# Fitting a minibinder to a charged protein surface

How does a small helical protein grip a surface where arginines and acidic side chains lie among aromatic rings? Charged groups can pair across an interface, but they must give up contact with water to do so, while nonpolar groups need a close fit.

The target is a carboxypeptidase regulatory-like domain-containing protein from Gammaproteobacteria, possibly one domain of it. Every structure here is modeled and every effect on binding is predicted, not measured.

Target sequence: MSKNLMTPARFFTLILFGLMLCTASTAQDNQATKEKPKMLELWKPGDTGQRMRIRGRVTDTSGKPLPNVKIRFRHADSNGINRSYHQGELTTNDRGVYQFGSVIPGNSHRLSHVHVYISHPGYEYLDTEFYFKDDPKADPDDPNSIFLEESNSNGEKIMYGRWDITLISQ

Starting 69-residue binder: SLSALAAALGGRYQLQYTRAQRKRLVEYWERQEALEAAKERGDPDAEEQLEQVEEMEEELYEEAVRDNQ

The two are predicted to dock like this:
């Protein structure tokens, strides 16, 4: 048994409550898992900056996950220059999760940032941005400044961050 | 329209994780990536193991919610 996450009470509860009652829905469960978030990859061969991956969850104001939310990202390259290929779009999965990979944008006359545009039927459109707490120019108290943590997955250094989104009903 | 509620919820847009929690998130995400690749190669155990890691990530999220009140 792997030492990961086999707490008896949780598995017992999940098996008793969910899976034991719905075994006939296995094909339908597979259909739902096909909607896992697509990794949006904006990194291109030739990008010289530090690679990053950003993941988060979209919820309403009560914390309920929102599936199928459309999110568009846009950012400058590692030298602070806007390029047409550092933008893209994804939708959240059935648990409200999104993820994308790219390079850490450089500074220019503005602090390093990622623009984010979020739309969902019945919710107010959100045009916002996040920043990087490790940037010495960043406001350390800004809740939209995020930390990145180093990973060495597959022998490549990638900086990971989490940025969550809350949408407000129209 | 966006309201005073959005301003009052501003701090809630970003659940604050401790550094230890962020490192655990990265470990879970690394594991998820490896298991997705294994699933694409036809490993019969990968789907169940992905579900277990997703549960661990959800537990960590709930821990962070409690820490943030």
């Amino acid at each position: 048994m792997s030492k990961n996450l086999m707490t008896p009470a949780r598995f017992f509860t999940l098996i008793l409550f969910g899976l034991m009652l719905c075994t006939a829905s296995t094909a339908q469960d597979n259909q739902a898992t096909k909607e896992k978030p697509k990794m949006l990859e904006l990194w291109k061969p030739g990008d010289t900056g530090q690679r990053m991956r950003i993941r988060g969850r979209v919820t309403d104001t009560s914390g309920k996950p929102l599936p199928n939310v459309k999110i568009r990202f846009r950012h400058a390259d590692s030298n602070g220059i806007n390029r047409s290929y550092h933008q893209g779009e994804l939708t959240t999965n059935d648990r409200g999760v999104y993820q994308f990979g790219s390079v850490i944008p450089g500074n220019s006359h503005r602090l390093s940032h990622v623009h984010v545009y979020i739309s969902h039927p019945g919710y107010e459109y959100l045009d916002t941005e996040f920043y990087f707490k490790d940037d010495p120019k960043a406001d350390p108290d800004d809740p939209n400044s995020i930390f990145l943590e180093e990973s060495n997955s597959n022998g490549e250094k990638i900086m990971y961050g989490r940025w969550d989104i809350t949408l407000i009903s129209q | 329209s966006l309201s005073a509620l959005a301003a009052a919820l501003g701090g809630r847009y970003q659940l604050q994780y401790t550094r230890a929690q962020r490192k655990r998130l990265v470990e879970y995400w690394e594991r998820q990536e490896a298991l997705e690749a294994a699933k694409e190669r036809g490993d019969p155990d990968a789907e169940e193991q992905l579900e277990q890691v997703e549960e661990m990530e959800e537990e960590l999220y709930e821990e962070a919610v409690r820490d943030n009140q």

Mutations always belong to the binder. Each trial is built on and compared with the current lead, initially this starting design.

## Trial 1

Do Ser1Arg and Arg22Trp compromise recognition of the target? Yes, predicted recognition is severely compromised.

Position 1 makes no steady contact either way. In helix 2, Arg22 packs against target Phe147 and forms a salt bridge with Glu149. Tryptophan lies against target Glu149, Gly161 and Arg162 but cannot pair charges. The binder shifts, and its Glu57 loses a salt bridge to target Arg162. Position 22 is the likelier cause, though the pair leaves that unproven.

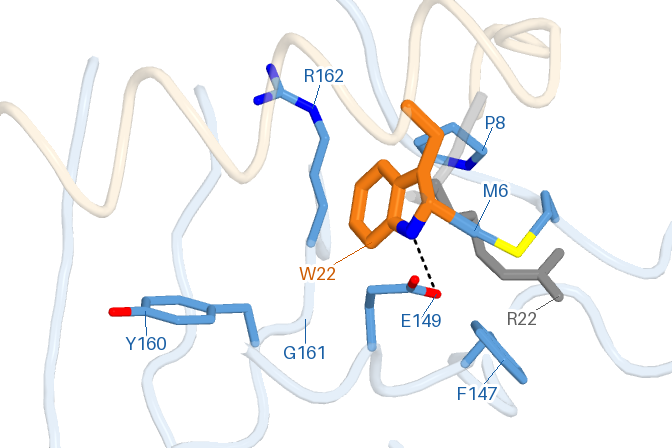
Arg22Trp near target Phe147, Glu149 and Arg162, with the old side chain gray, the new one orange and target residues blue. The close-ups each come from a single predicted structure, whose polar contacts are dashed; the description keeps to bonds found in a majority of the models.

## Trial 2

Does Leu9Asn reduce binding? No, predicted binding holds.

Neither side chain at this helix 1 position contacts the target steadily, which may explain why a polar amide is tolerated. Binder Glu30 stops packing against target Ser151 at no evident cost.

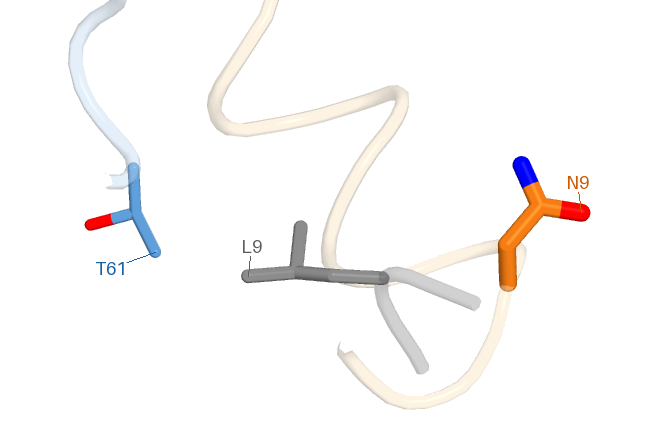
Leu9Asn near target Thr61.

## Trial 3

In what direction, if any, would Tyr13Thr and Glu57Gln move binding? In the model, it stays about level.

Loop residue 13 loses a faint contact with target Asp164. In helix 3, neutral Gln57 gives up the salt bridge to target Arg162 and only grazes Arg55. New links, from binder Tyr17 to target Asp164 and binder Glu51 to target Lys34, may compensate.

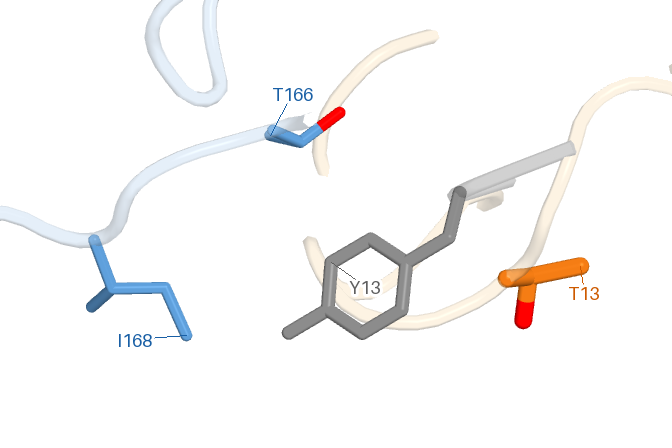
Tyr13Thr near target Thr166 and Ile168.

## Trial 4

Does Val53Pro make the association less stable? No, computed stability is about the same.

Proline usually strains a helix, but this helix 3 position has no steady target contact. The binder resettles, gaining hydrogen bonds to target Trp163, Asp164 and Asn152 while its Gln32 loses one to Arg55. The lead stays unchanged.

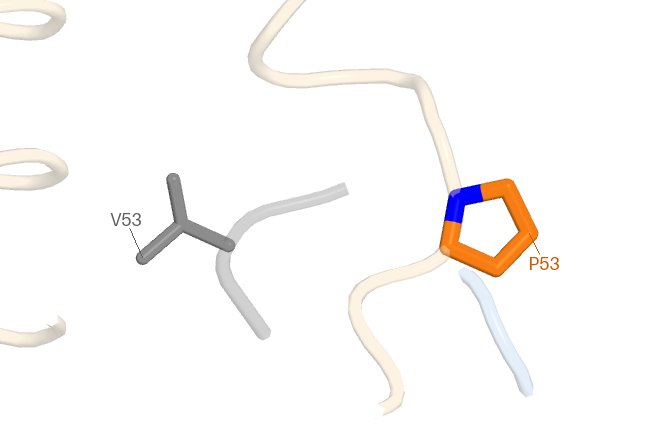
Val53Pro, with the old binder overlaid on the new pose and no target residue close enough to draw.

## Trial 5

Is the Ala6Leu variant a better or worse candidate to order? Neither; expected binding is similar.

Ala6, in helix 1, brushes target Ile168. Leucine offers more nonpolar surface, yet finds no steady partner once the binder shifts.

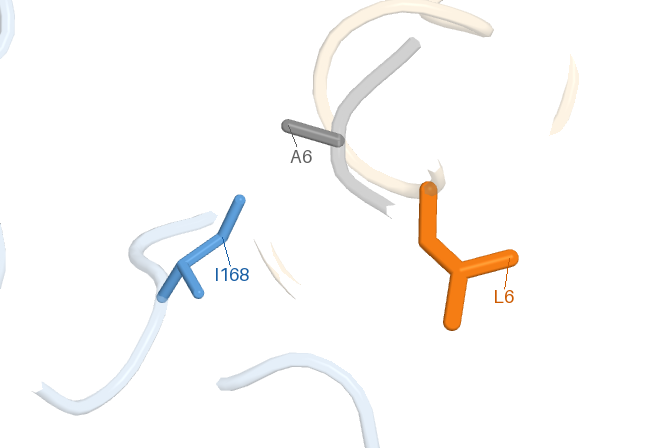
Ala6Leu near target Ile168.

## Trial 6

Does Leu15Phe compromise recognition? No, modeled recognition is essentially unaffected.

This loop position goes from no steady contact to skimming target Asp164, a poor partner for a nonpolar ring. Binder Tyr17 gains a hydrogen bond to that aspartate, while binder Gln14 stops packing against it.

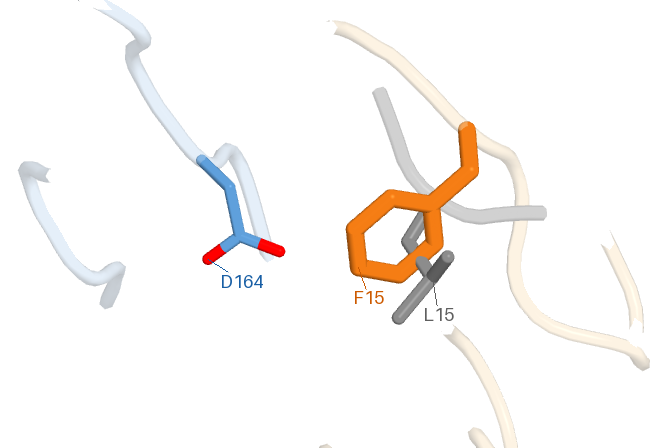
Leu15Phe near target Asp164.

## Trial 7

Do Gln14Arg and Gln16Arg reduce binding? No, it is predicted to hold.

In the loop, Gln14 packs against target Pro143, Trp163 and Asp164 and hydrogen-bonds to the Asp164 backbone. Arginine keeps most of this, trading the Asp164 packing for packing and a hydrogen bond with Asn144. Position 16 loses a slight touch on target Pro143. Neither new charge forms a salt bridge.

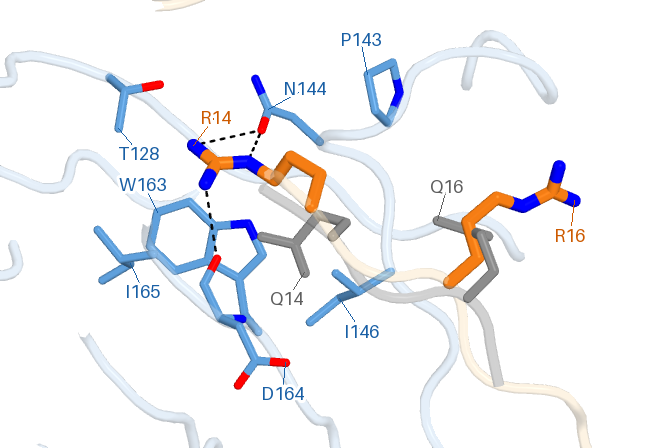
Gln14Arg and Gln16Arg near target Pro143, Asn144, Trp163 and Asp164.

## Trial 8

Which way, if any, would Glu36Lys move binding? Predicted binding stays put.

Binder Glu36, in helix 2, only grazes target Lys36, and the like-charged replacement has no steady contact. Binder Glu33 also loses its links to target Arg53 and Tyr160. Gains elsewhere, including binder Tyr61 packing against target Arg57, may offset this.

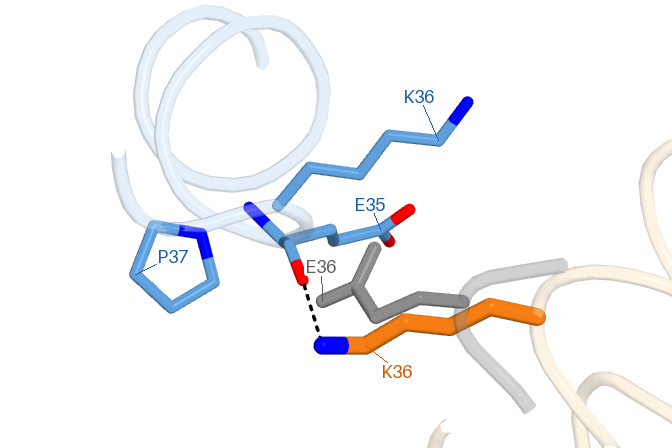
Binder Glu36Lys near target Glu35, Lys36 and Pro37.

## Trial 9

Do Tyr13Asn and Met56Trp make the association less stable? No, modeled stability barely changes.

The smaller Asn13 trades a faint touch on target Asp164 for packing against Thr166. Position 56, in helix 3, has no steady target contact before or after, so its new ring adds no evident grip.

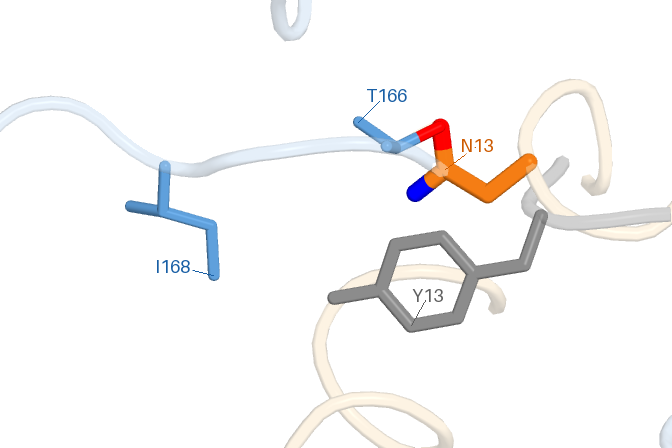
Tyr13Asn near target Thr166 and Ile168.

## Trial 10

Would a Glu58Gln variant bind better or worse? Neither, according to the prediction.

In helix 3, the salt bridge to target Arg57 becomes a hydrogen bond, and binder Glu51 gains a salt bridge to target Lys34. A neutral polar partner appears adequate for Arg57.

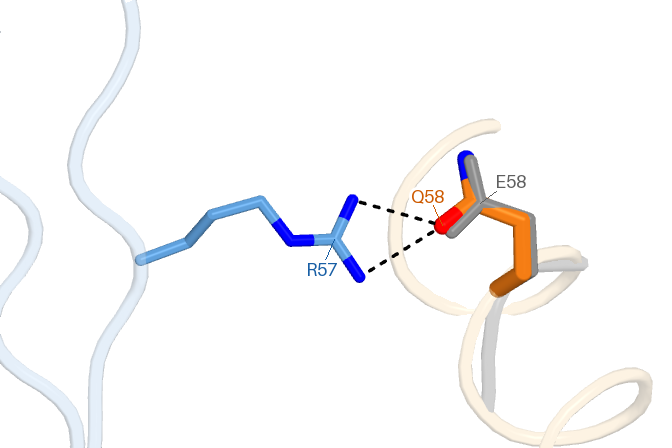
Glu58Gln near target Arg57, with the old binder overlaid on the new pose.

## Trial 11

Do Arg12Asp and Tyr61Ile compromise recognition? No, computed recognition is much the same.

The charge reversal falls on a loop position without steady contact. In helix 3, Ile61 packs against target Arg162, which tyrosine only brushed, yet the pair brings no clear benefit.

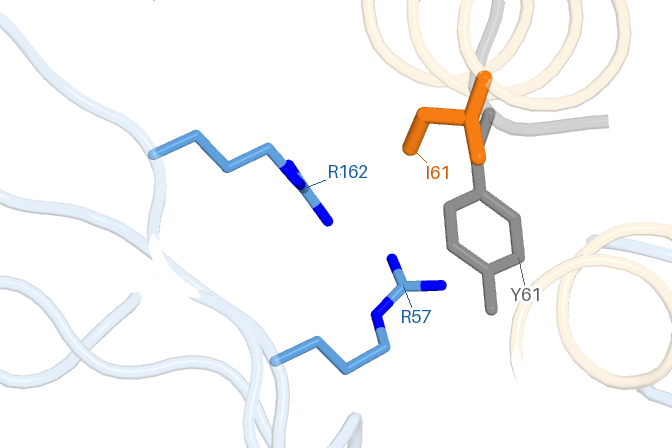
Tyr61Ile near target Arg57 and Arg162.

## Trial 12

Does Glu47Asn reduce binding? No, binding is expected to hold.

This helix 3 glutamate scarcely reaches target Thr33, and the shorter asparagine has no steady contact. There is apparently little to lose.

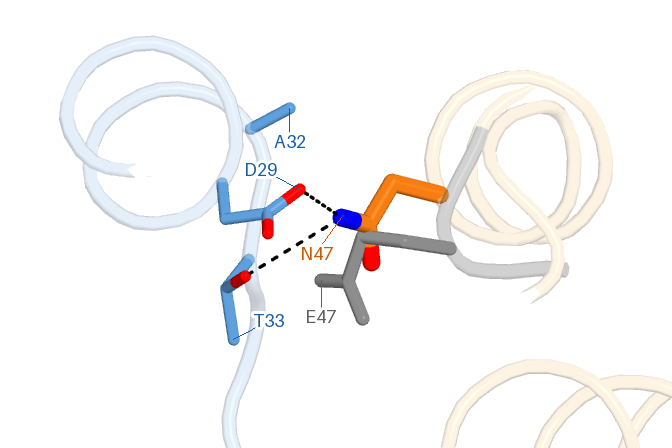
Glu47Asn near target Asp29, Ala32 and Thr33.

## Trial 13

In what direction, if any, would Glu57Ser move binding? The modeled level stays about where it is.

Short, neutral serine loses the salt bridge to target Arg162, while binder Tyr17 again bonds to target Asp164. Together with trial 3, this suggests the charge at position 57 is dispensable.

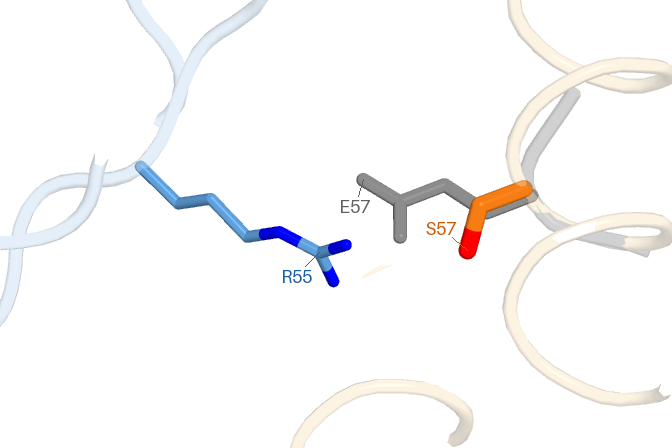
Glu57Ser near target Arg55, with the old binder overlaid on the new pose.

## Trial 14

Do Gln14Phe and Leu25Phe make the association less stable? No, the predicted association becomes more stable, and this variant becomes the current lead.

Phe14 packs against target Pro143 and Asn144, giving up glutamine's contacts with Trp163 and Asp164. In helix 2, Phe25 packs against target Arg162, which leucine hardly reached. Aromatic faces suit both proline rings and arginine's flat, charged end, so either mutation could be responsible.

Binder Tyr17 also bonds to target Asp164, and binder Tyr61 packs against target Arg57. Both contacts have appeared before without an improvement.

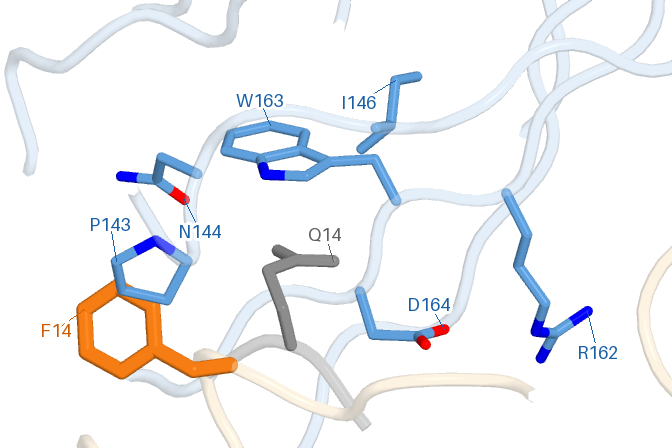
Gln14Phe near target Pro143, Asn144, Trp163 and Asp164.

## Trial 15

Does Arg22Trp alone make a better or worse candidate to order? Much worse; predicted binding drops sharply, and the lead is kept.

Tryptophan now packs against target Lys133, Ile146 and Phe147, and the salt bridge to Glu149 is gone. New contacts from binder Arg19, including a salt bridge to target Asp134, do not rescue the shifted complex. With this mutation isolated, the likely cause is the lost charge pair, the ring's bulk, or both.

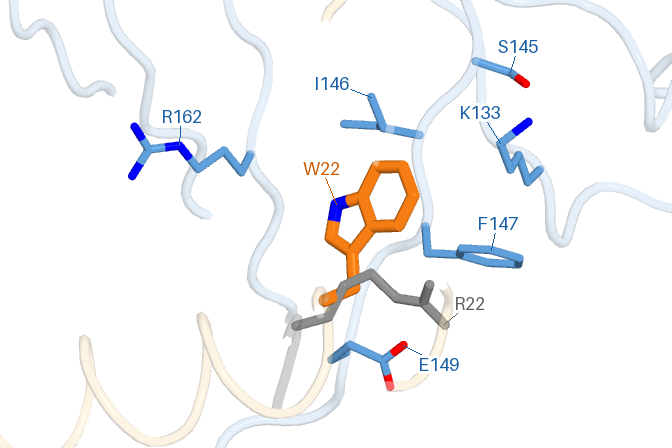
Arg22Trp near target Lys133, Ile146, Phe147 and Glu149.

## Trial 16

Does Glu33Leu compromise recognition? No, predicted recognition improves, and the mutation is carried into the current lead.

In helix 2, Glu33 forms a salt bridge with target Arg53 and a hydrogen bond with Tyr160. Leucine only grazes both, so its own contacts do not explain the gain. However, binder Trp29, one turn away, gains packing against target Met39 and Ile54, and binder Leu9 meets target Thr61. Removing a charge that is costly to dehydrate may let the neighboring ring settle better.

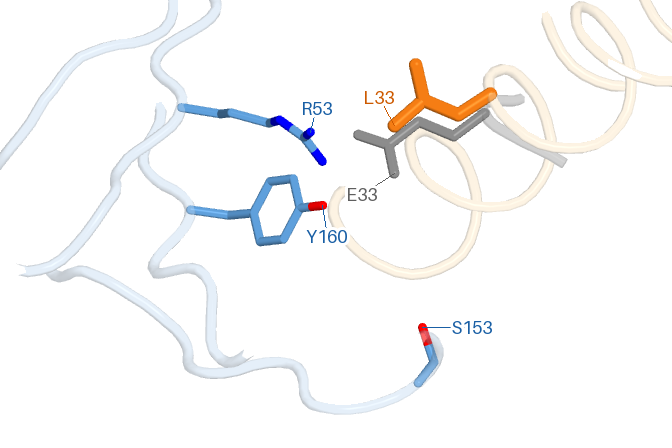
Glu33Leu near target Arg53, Ser153 and Tyr160.

## Trial 17

Does Ala7Glu reduce binding? No, computed binding holds, and the lead is unchanged.

This helix 1 position has no steady target contact with either side chain. Binder Leu9 slips off target Thr61, suggesting that contact contributes little.

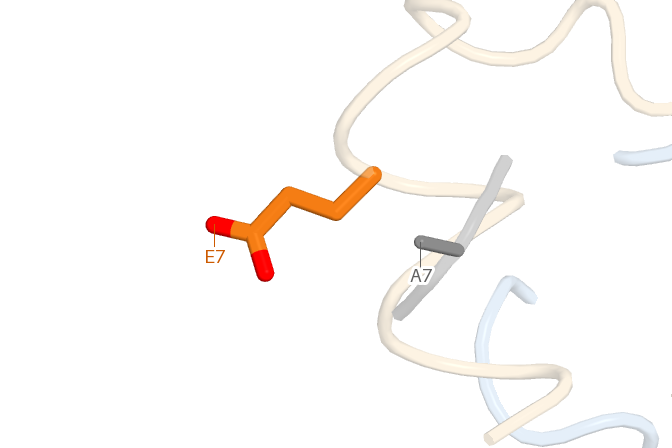
Ala7Glu, with the old binder overlaid on the new pose and no target residue close enough to draw.

## What this target wants from a binder

The best design comes from trial 16 and carries Gln14Phe, Leu25Phe and Glu33Leu. It is predicted to bind far better than the start, with a confidently modeled interface.

Final sequence: SLSALAAALGGRYFLQYTRAQRKRFVEYWERQLALEAAKERGDPDAEEQLEQVEEMEEELYEEAVRDNQ

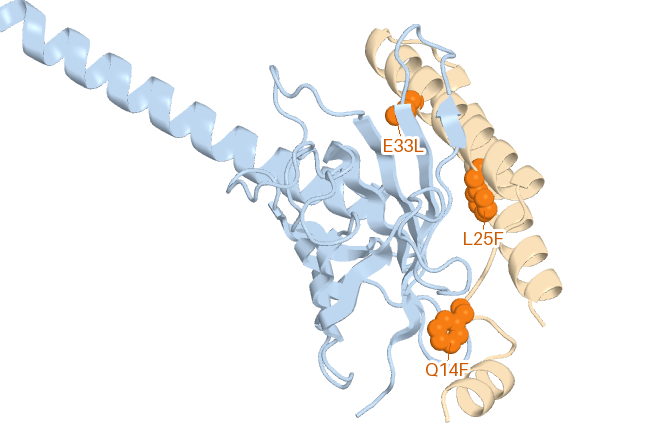
The final complex, with the target pale blue, the binder pale orange and the mutated side chains as orange spheres.

The predictions favor an interface built around helix 2. Keep Arg22 against target Phe147 and Glu149, and prefer leucine to glutamate at position 33. Phenylalanines at 14 and 25, facing target Pro143 and Arg162, are favored as a pair.

Several positions never mutated here also carry the modeled interface. Aromatic Trp29 lies against target Met39, Arg53, Ile54, Arg55, Gln99 and Tyr160, and nonpolar Val26 also packs against Tyr160. Polar groups supply hydrogen bonds: Tyr17 to target Arg162 and Asp164, Glu30 to Ser151, Ser153 and Tyr160, and Gln32 to Arg55.

Helix 3 tolerates neutral polar side chains at 57 or 58, and the helix 1 mutations make little difference. The predictions argue against tryptophan at 22, against adding bulk where no partner is in reach, and against assuming that every salt bridge is worth keeping.